A binder for OsmE, a Pseudomonadaceae protein annotated as a DNA-binding transcriptional activator, faces a surface that mixes nonpolar side chains, polar loop groups and charges. It must cover greasy patches without leaving buried polar groups unpaired.

Target sequence: MFKRALYPLAAVLLLAGCASNVQNPVDRITYRDEPLVRDVEEGMTQERVLAIGGEPSSAGARTAAPGLCHDYILSRDGKQQPYYVSFDASGRVDGKGFLTCRQLEENQRNQRR

Starting minibinder, 71 residues: NEMIEAIKNFAKYAREAMQGLIETIRELLKEDPSEETFEEIIRLTEAHEDWMKIEFEAFMEELMKKLKENQ

Modelled complex:
């Protein structure tokens, strides 16, 4: 039984305002077979992304750029990993990665400085 | 006490991240034990170390901020 995923991830997420906004490079390989990681491509419509990965855990309007962002939770071997899919103003995928939408927004705000 | 718990939690986080790297390396070598795979593993390991350094520095900055706020 893998009970550690509940504690360490929760502790990191509780520090959300100061949590890392840099993706773990291993996650791309660990989750490579997840449909959202494998099949979502830049330019896809929201309808197509929903067909690939289903309903997001949360979704919202972006503030550092136009468009929407979907939060997903990937699962493998009892571990959970945040994963975002972002959409531009036309509703087409313009990014994805192993962060939450909030972390993406913080990164984009910091780049404009 | 709370500061010590935060440090223990980060240490646990770092150990689990390293375990994830090792498991991924094992899977890659099992799939294709080639020189190309070995070179990919080196790049992945270097990227992991760079990422963990950033994580540690961010963690330490947050600890120092909380220490100053409580003084």

All structures and binding effects here are computed, and none has been measured. Each step mutates the baseline, meaning the best binder so far.

## Step 1

Q: The starting design has no reliable pose, so the contacts of its Ile54, in helix 2, are unknown. What does Ile54Leu do?

A: Predicted affinity is higher, and this variant becomes the baseline. Leu54 rests against target Val22. Since the two isomers are similarly hydrophobic, the gain probably reflects leucine's shape or its greater preference for helices.

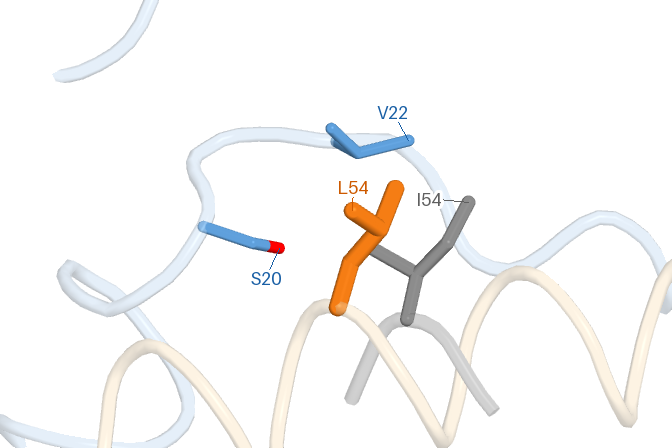
Ile54Leu beside target Ser20 and Val22, with the old side chain gray, the new one orange and target residues blue. In every panel, a dashed line is a polar contact in that particular model; the text follows the consensus of the predictions, so the two can differ.

## Step 2

Q: Binder Leu21 packs against target Val26, Glu23 forms a salt bridge with target Lys79, and Glu55 hydrogen-bonds to target Ser20. How do Leu21Phe, Glu23Asp and Glu55Gly fare together?

A: The variant scores far below the baseline and is dropped. No dependable pose emerges. Glycine removes a hydrogen-bonding side chain and may loosen the helix, although the other mutations could share the blame.

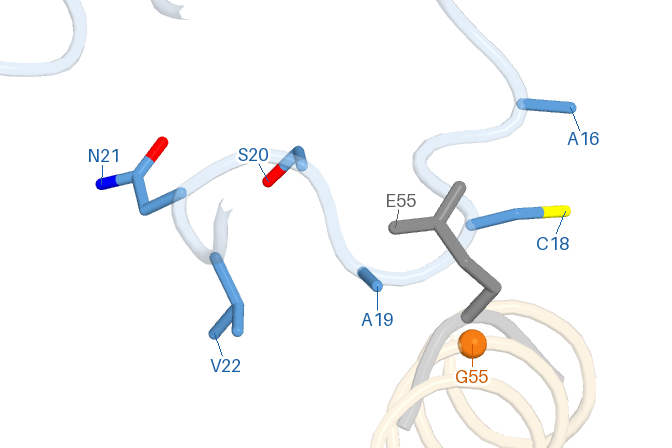
Glu55Gly with target Ala19, Ser20 and their neighbors.

## Step 3

Q: Binder Asn9, in helix 1, makes no consistent contact with the target. What follows from Asn9Ala?

A: Predicted affinity is far lower, so Asn9 stays. The binder can no longer be placed reliably, a result the contacts do not explain.

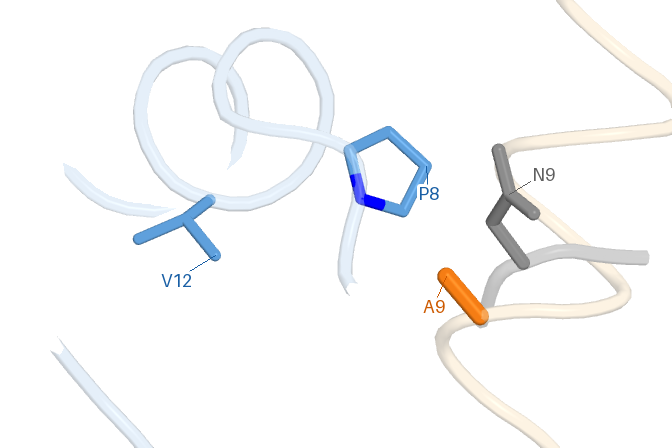
Asn9Ala with target Pro8 and Val12.

## Step 4

Q: Binder Glu27 pairs with target Arg76, near the like charge of target Asp77. Glu55 bonds to target Ser20, and Ala58 lies against target Ala19 and Ser20. What happens with Glu27Asp, Glu55Asp and Ala58Leu?

A: The trio scores far below the baseline and is discarded. Its pose is uncertain. The shorter aspartates may fail to reach their partners, and leucine may crowd the target loop.

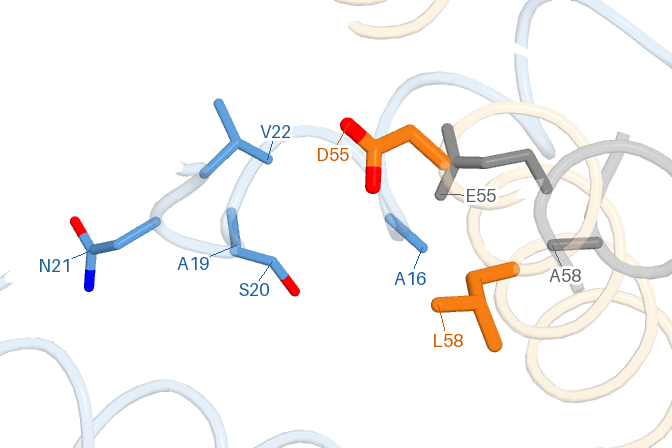
Glu55Asp and Ala58Leu near target Ala19 and Ser20.

## Step 5

Q: Binder Glu31 forms a salt bridge with target Arg32, while Ala47 and Leu54 touch target Pro25 and Val22, respectively. What is the effect of Glu31Phe, Ala47Leu and Leu54Pro?

A: Predicted affinity is much lower, and the baseline stands. No convincing complex forms. Proline lacks the backbone NH that a helix needs and is a likely culprit, though the lost charge and added bulk may also matter.

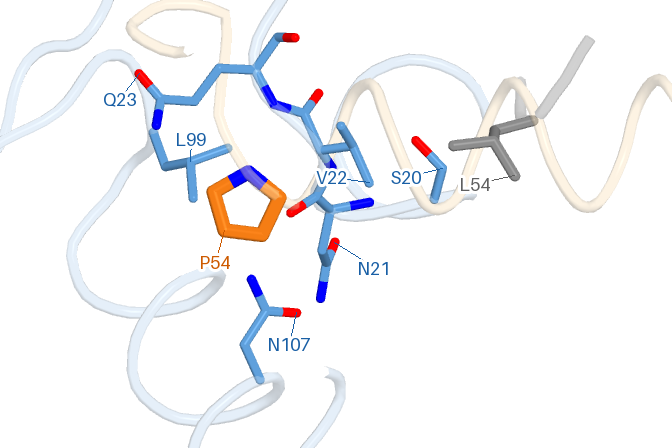
Leu54Pro laid onto the earlier pose, near target Ser20, Val22 and Gln23.

## Step 6

Q: Binder Thr24 sits against target Val26 and Ile29, His48 grazes target Asn24, Pro25 and Val26, and Glu62 has no regular partner. How do Thr24Ala, His48Phe and Glu62Gln compare with the baseline?

A: They score above it, and all three carry forward. Ala24 still touches target Ile29, Phe48 packs against target Val26, and Gln62 has no consistent contact. Replacing polar groups beside a hydrophobic patch plausibly helps, but no single mutation can take the credit.

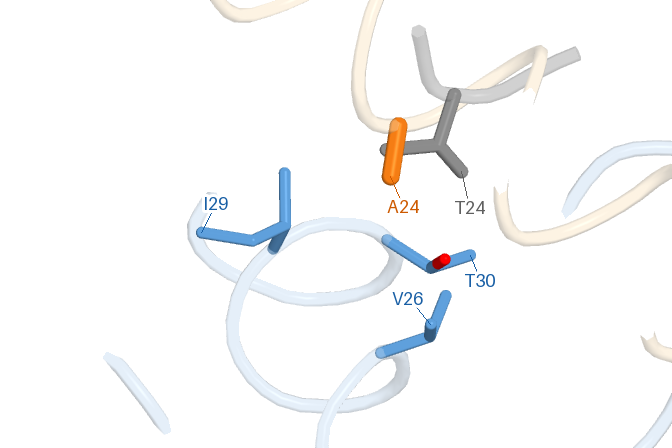
Thr24Ala with target Val26, Ile29 and Thr30.

## Step 7

Q: In binder helix 1, Tyr13 brushes target Ala16 and Gly20 brushes target Val26. What do Tyr13Trp and Gly20Leu do?

A: The pair scores far below the baseline and is set aside. No trustworthy pose remains. Both mutations add bulk, which may keep the helix from settling against the target.

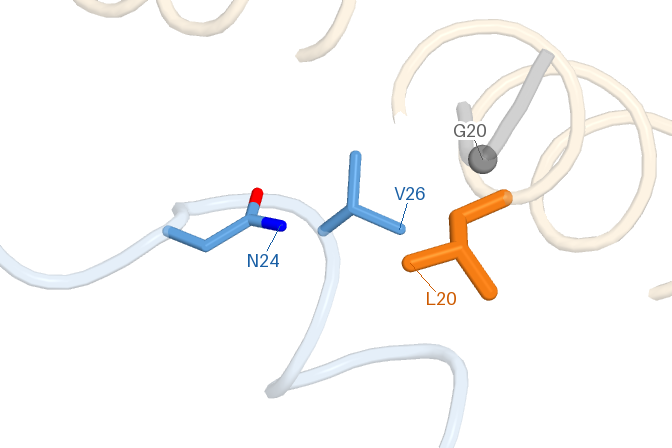
Gly20Leu with target Asn24 and Val26.

## Step 8

Q: Binder Glu27 and Glu40 form salt bridges with target Arg76 and Arg28, respectively, and binder Leu28 touches target Ile29. What comes of Glu27Ile, Leu28Glu and Glu40Lys?

A: Predicted affinity is about the same, so the baseline is retained. Ile27 lies against target Ile29 and Arg32, Glu28 still meets Ile29, and Lys40 has no stable partner. New packing may offset the lost salt bridges, or those bridges may contribute little.

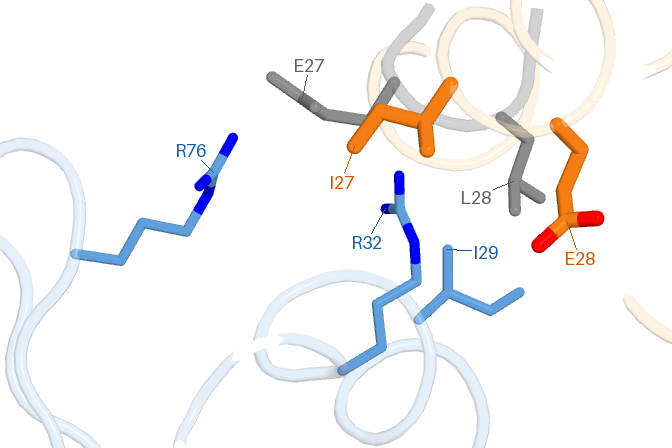
Glu27Ile and Leu28Glu with target Ile29, Arg32 and Arg76.

## Step 9

Q: Binder Leu21 and Phe48 both contact target Val26, while Ala58 meets target Ala19 and Ser20. Where do Leu21Tyr, Phe48Tyr and Ala58Lys leave the design?

A: It scores roughly level with the baseline and is not adopted. Both tyrosines pack against target Val26. The pose shifts, and Lys58 touches target Ser20 and bonds to its backbone, while Glu55 loses its hydrogen bonds there. One interaction may compensate for the other.

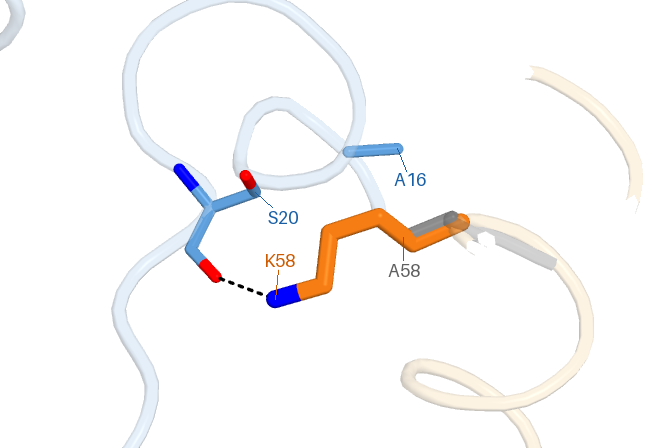
Ala58Lys near target Ala16 and Ser20, with the old binder laid onto the new pose.

## Step 10

Q: Along binder helix 2, Phe48 touches target Val26, Leu54 touches target Val22, and Glu55 bonds to the backbone and side chain of target Ser20. What results from Phe48Leu, Leu54Phe and Glu55Leu?

A: Far lower predicted affinity rules this set out. The model finds no secure pose. Leucine cannot reproduce glutamate's hydrogen bonds, and the reshaped hydrophobic side chains may also fit poorly.

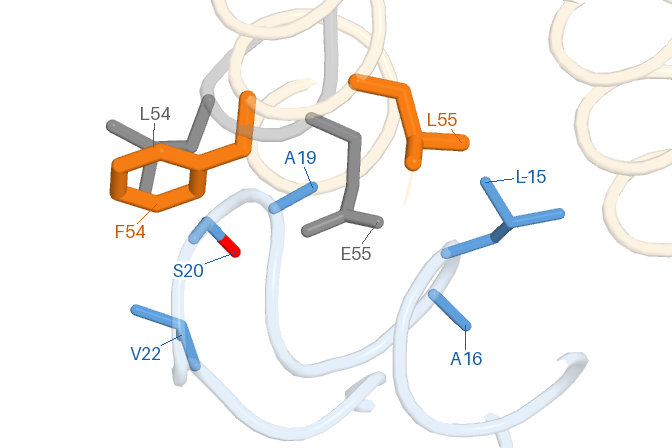
Leu54Phe and Glu55Leu laid onto the earlier pose, near target Ala19, Ser20 and Val22.

## Step 11

Q: Binder Tyr13 skims target Ala16, Leu28 contacts target Ile29, and Glu55 bonds to target Ser20. How does the design respond to Tyr13Met, Leu28Lys and Glu55Met?

A: It scores far below the baseline, which stays. Lys28 still contacts target Ile29, but neither methionine finds a lasting partner. The binder shifts, and its Ala58 leaves target Ala19. Losing the Ser20 hydrogen bonds is a plausible cause, though it is not tested alone.

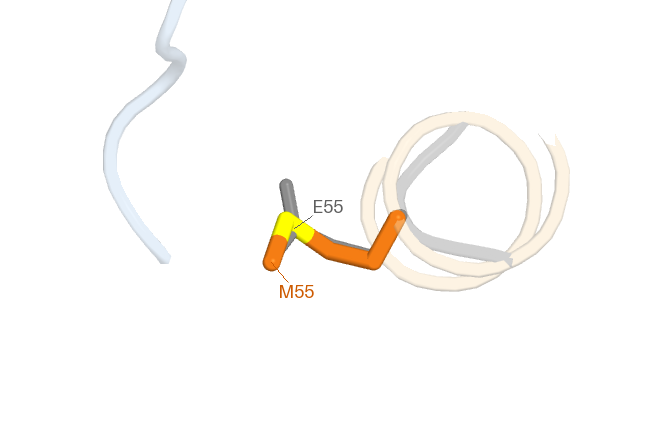
Glu55Met, with the old binder laid onto the new pose and no target residue close enough to draw.

## Step 12

Q: Binder Leu54 rests against target Val22. What does Leu54Val do on its own?

A: Predicted affinity is lower, so leucine is kept. Val54 only grazes target Ser20 and Val22, and binder Glu27 loses its salt bridge to target Arg76. Valine and the original isoleucine both branch at the beta carbon, suggesting that leucine's more distant branch better suits this helix and its contact.

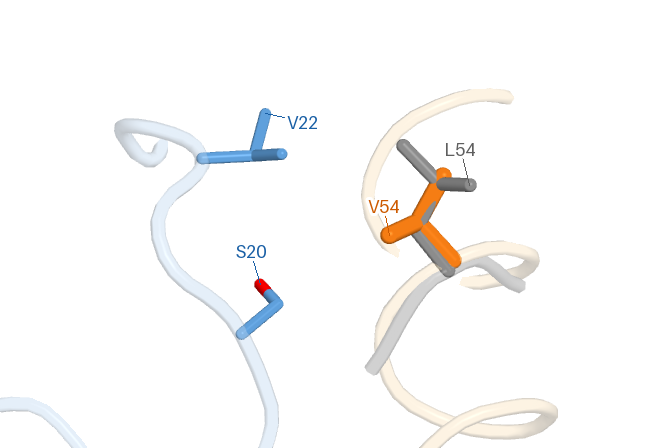
Leu54Val with target Ser20 and Val22.

## Step 13

Q: Binder Trp51, in helix 2, hydrogen-bonds to the backbone of target Val22 and lies across target Val22, Asn24 and Pro25. What happens with Trp51Asn?

A: The mutation scores far below the baseline and is rejected. The pose becomes unreliable. Asparagine can donate a hydrogen bond, but probably lacks the reach and broad packing surface of the indole ring.

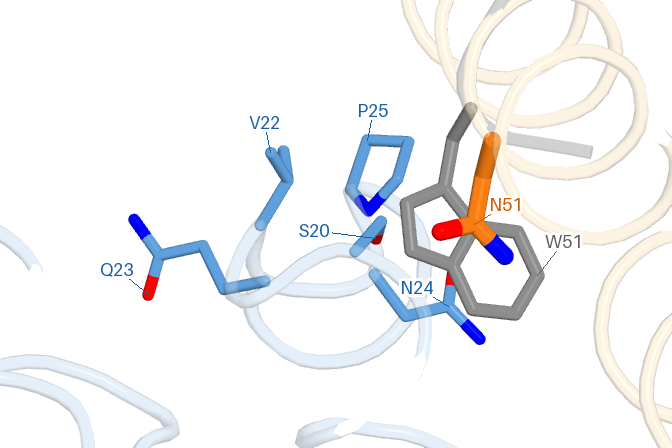
Trp51Asn laid onto the earlier pose, near target Val22, Asn24 and Pro25.

## Step 14

Q: Binder Glu27 pairs with target Arg76, Glu55 bonds to target Ser20, and Ala58 touches target Ala19 and Ser20. How do Glu27Leu, Glu55Asp and Ala58Gly fare?

A: Predicted affinity is much lower, leaving the baseline in place. No clear pose is found. Step 8 suggests that position 27 can accept a hydrophobic residue, so suspicion falls more on aspartate's short reach or glycine's flexibility.

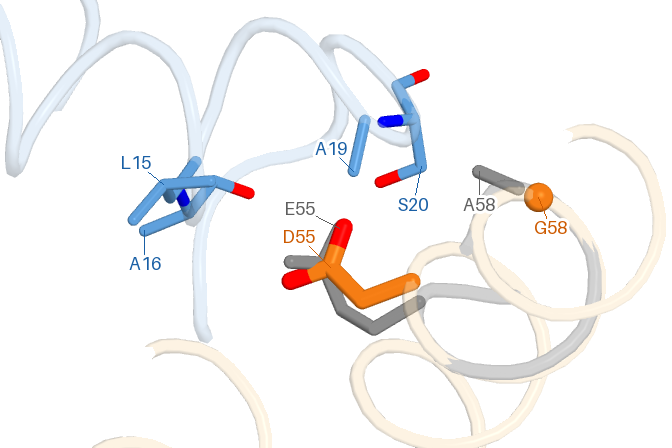
Glu55Asp and Ala58Gly laid onto the earlier pose, near target Ala19 and Ser20.

## Step 15

Q: Binder Gly20 lightly touches target Val26, and Leu44, in helix 2, packs against target Pro25 and Val26. What is the effect of Gly20Ala and Leu44Tyr?

A: Together they score far below the baseline, and neither is kept. Ala20 still only brushes target Val26, while Tyr44 meets target Pro25 and Ile29 in a shifted pose. The larger ring may displace the binder, although alanine's part cannot be separated.

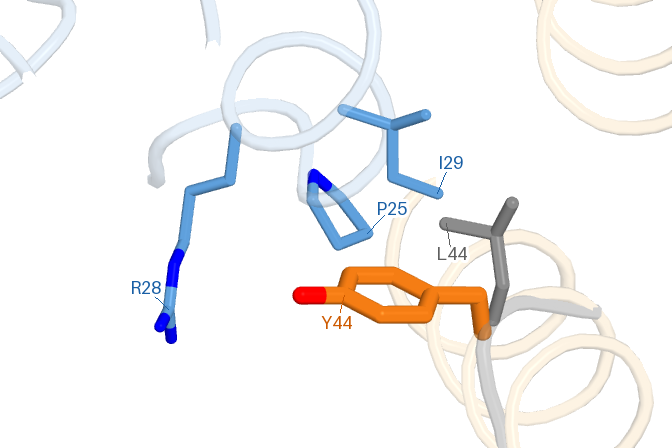
Leu44Tyr near target Pro25, Arg28 and Ile29, with the old binder laid onto the new pose.

## Step 16

Q: In binder helix 1, Ala17 has no persistent target contact and Gly20 skims target Val26. What follows from Ala17Lys and Gly20Asp?

A: Predicted affinity is higher, and both mutations join the baseline. Asp20 packs against target Lys79 and forms a salt bridge with it. Lys17 grazes target Asn24 and Gln81, while Ala58 loses contact with target Ala19. The new charge pair, unavailable to leucine or alanine at position 20, may explain the gain, but Lys17 could contribute.

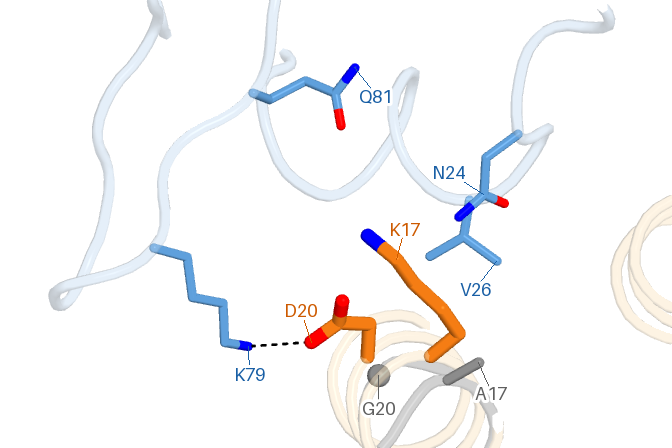
Gly20Asp and Ala17Lys with target Asn24, Val26, Lys79 and Gln81.

## What the predictions favor

The best design comes from step 16 and carries Ala17Lys, Gly20Asp, Thr24Ala, His48Phe, Ile54Leu and Glu62Gln. Its predicted affinity is far higher than the starting design's, and its interface is modelled with confidence.

Final sequence: NEMIEAIKNFAKYAREKMQDLIEAIRELLKEDPSEETFEEIIRLTEAFEDWMKLEFEAFMEQLMKKLKENQ

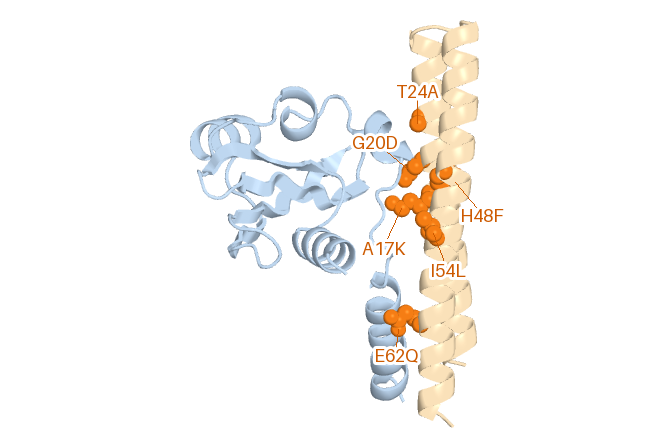
The final complex, with the target pale blue, the binder pale orange and side chains that differ from the start as orange spheres.

The predictions favor a nonpolar face over target Pro25, Val26 and Ile29, supplied by binder Leu21, Ala24, Leu28, Leu44, Ala47 and Phe48. Beside target Val22, single mutations support tryptophan at binder position 51 and leucine at 54. Further along, binder Glu55 hydrogen-bonds to target Ser20, Ala58 rests against that serine, and Gln62 now touches target Cys18. Every variant replacing Glu55 scores far below its baseline, though each also carries other mutations.

Around this core, binder Asp20, Glu27 and Glu31 pair with target Lys79, Arg76 and Arg32, respectively, although Glu27 appears replaceable. The predictions argue against asparagine at position 51, beta branching at 54 and, for unclear reasons, alanine at 9. With less certainty, because the mutations come in groups, they also disfavor proline or glycine in helix 2, bulky uncharged replacements at 20 and 44, and a shorter or nonpolar side chain at 55.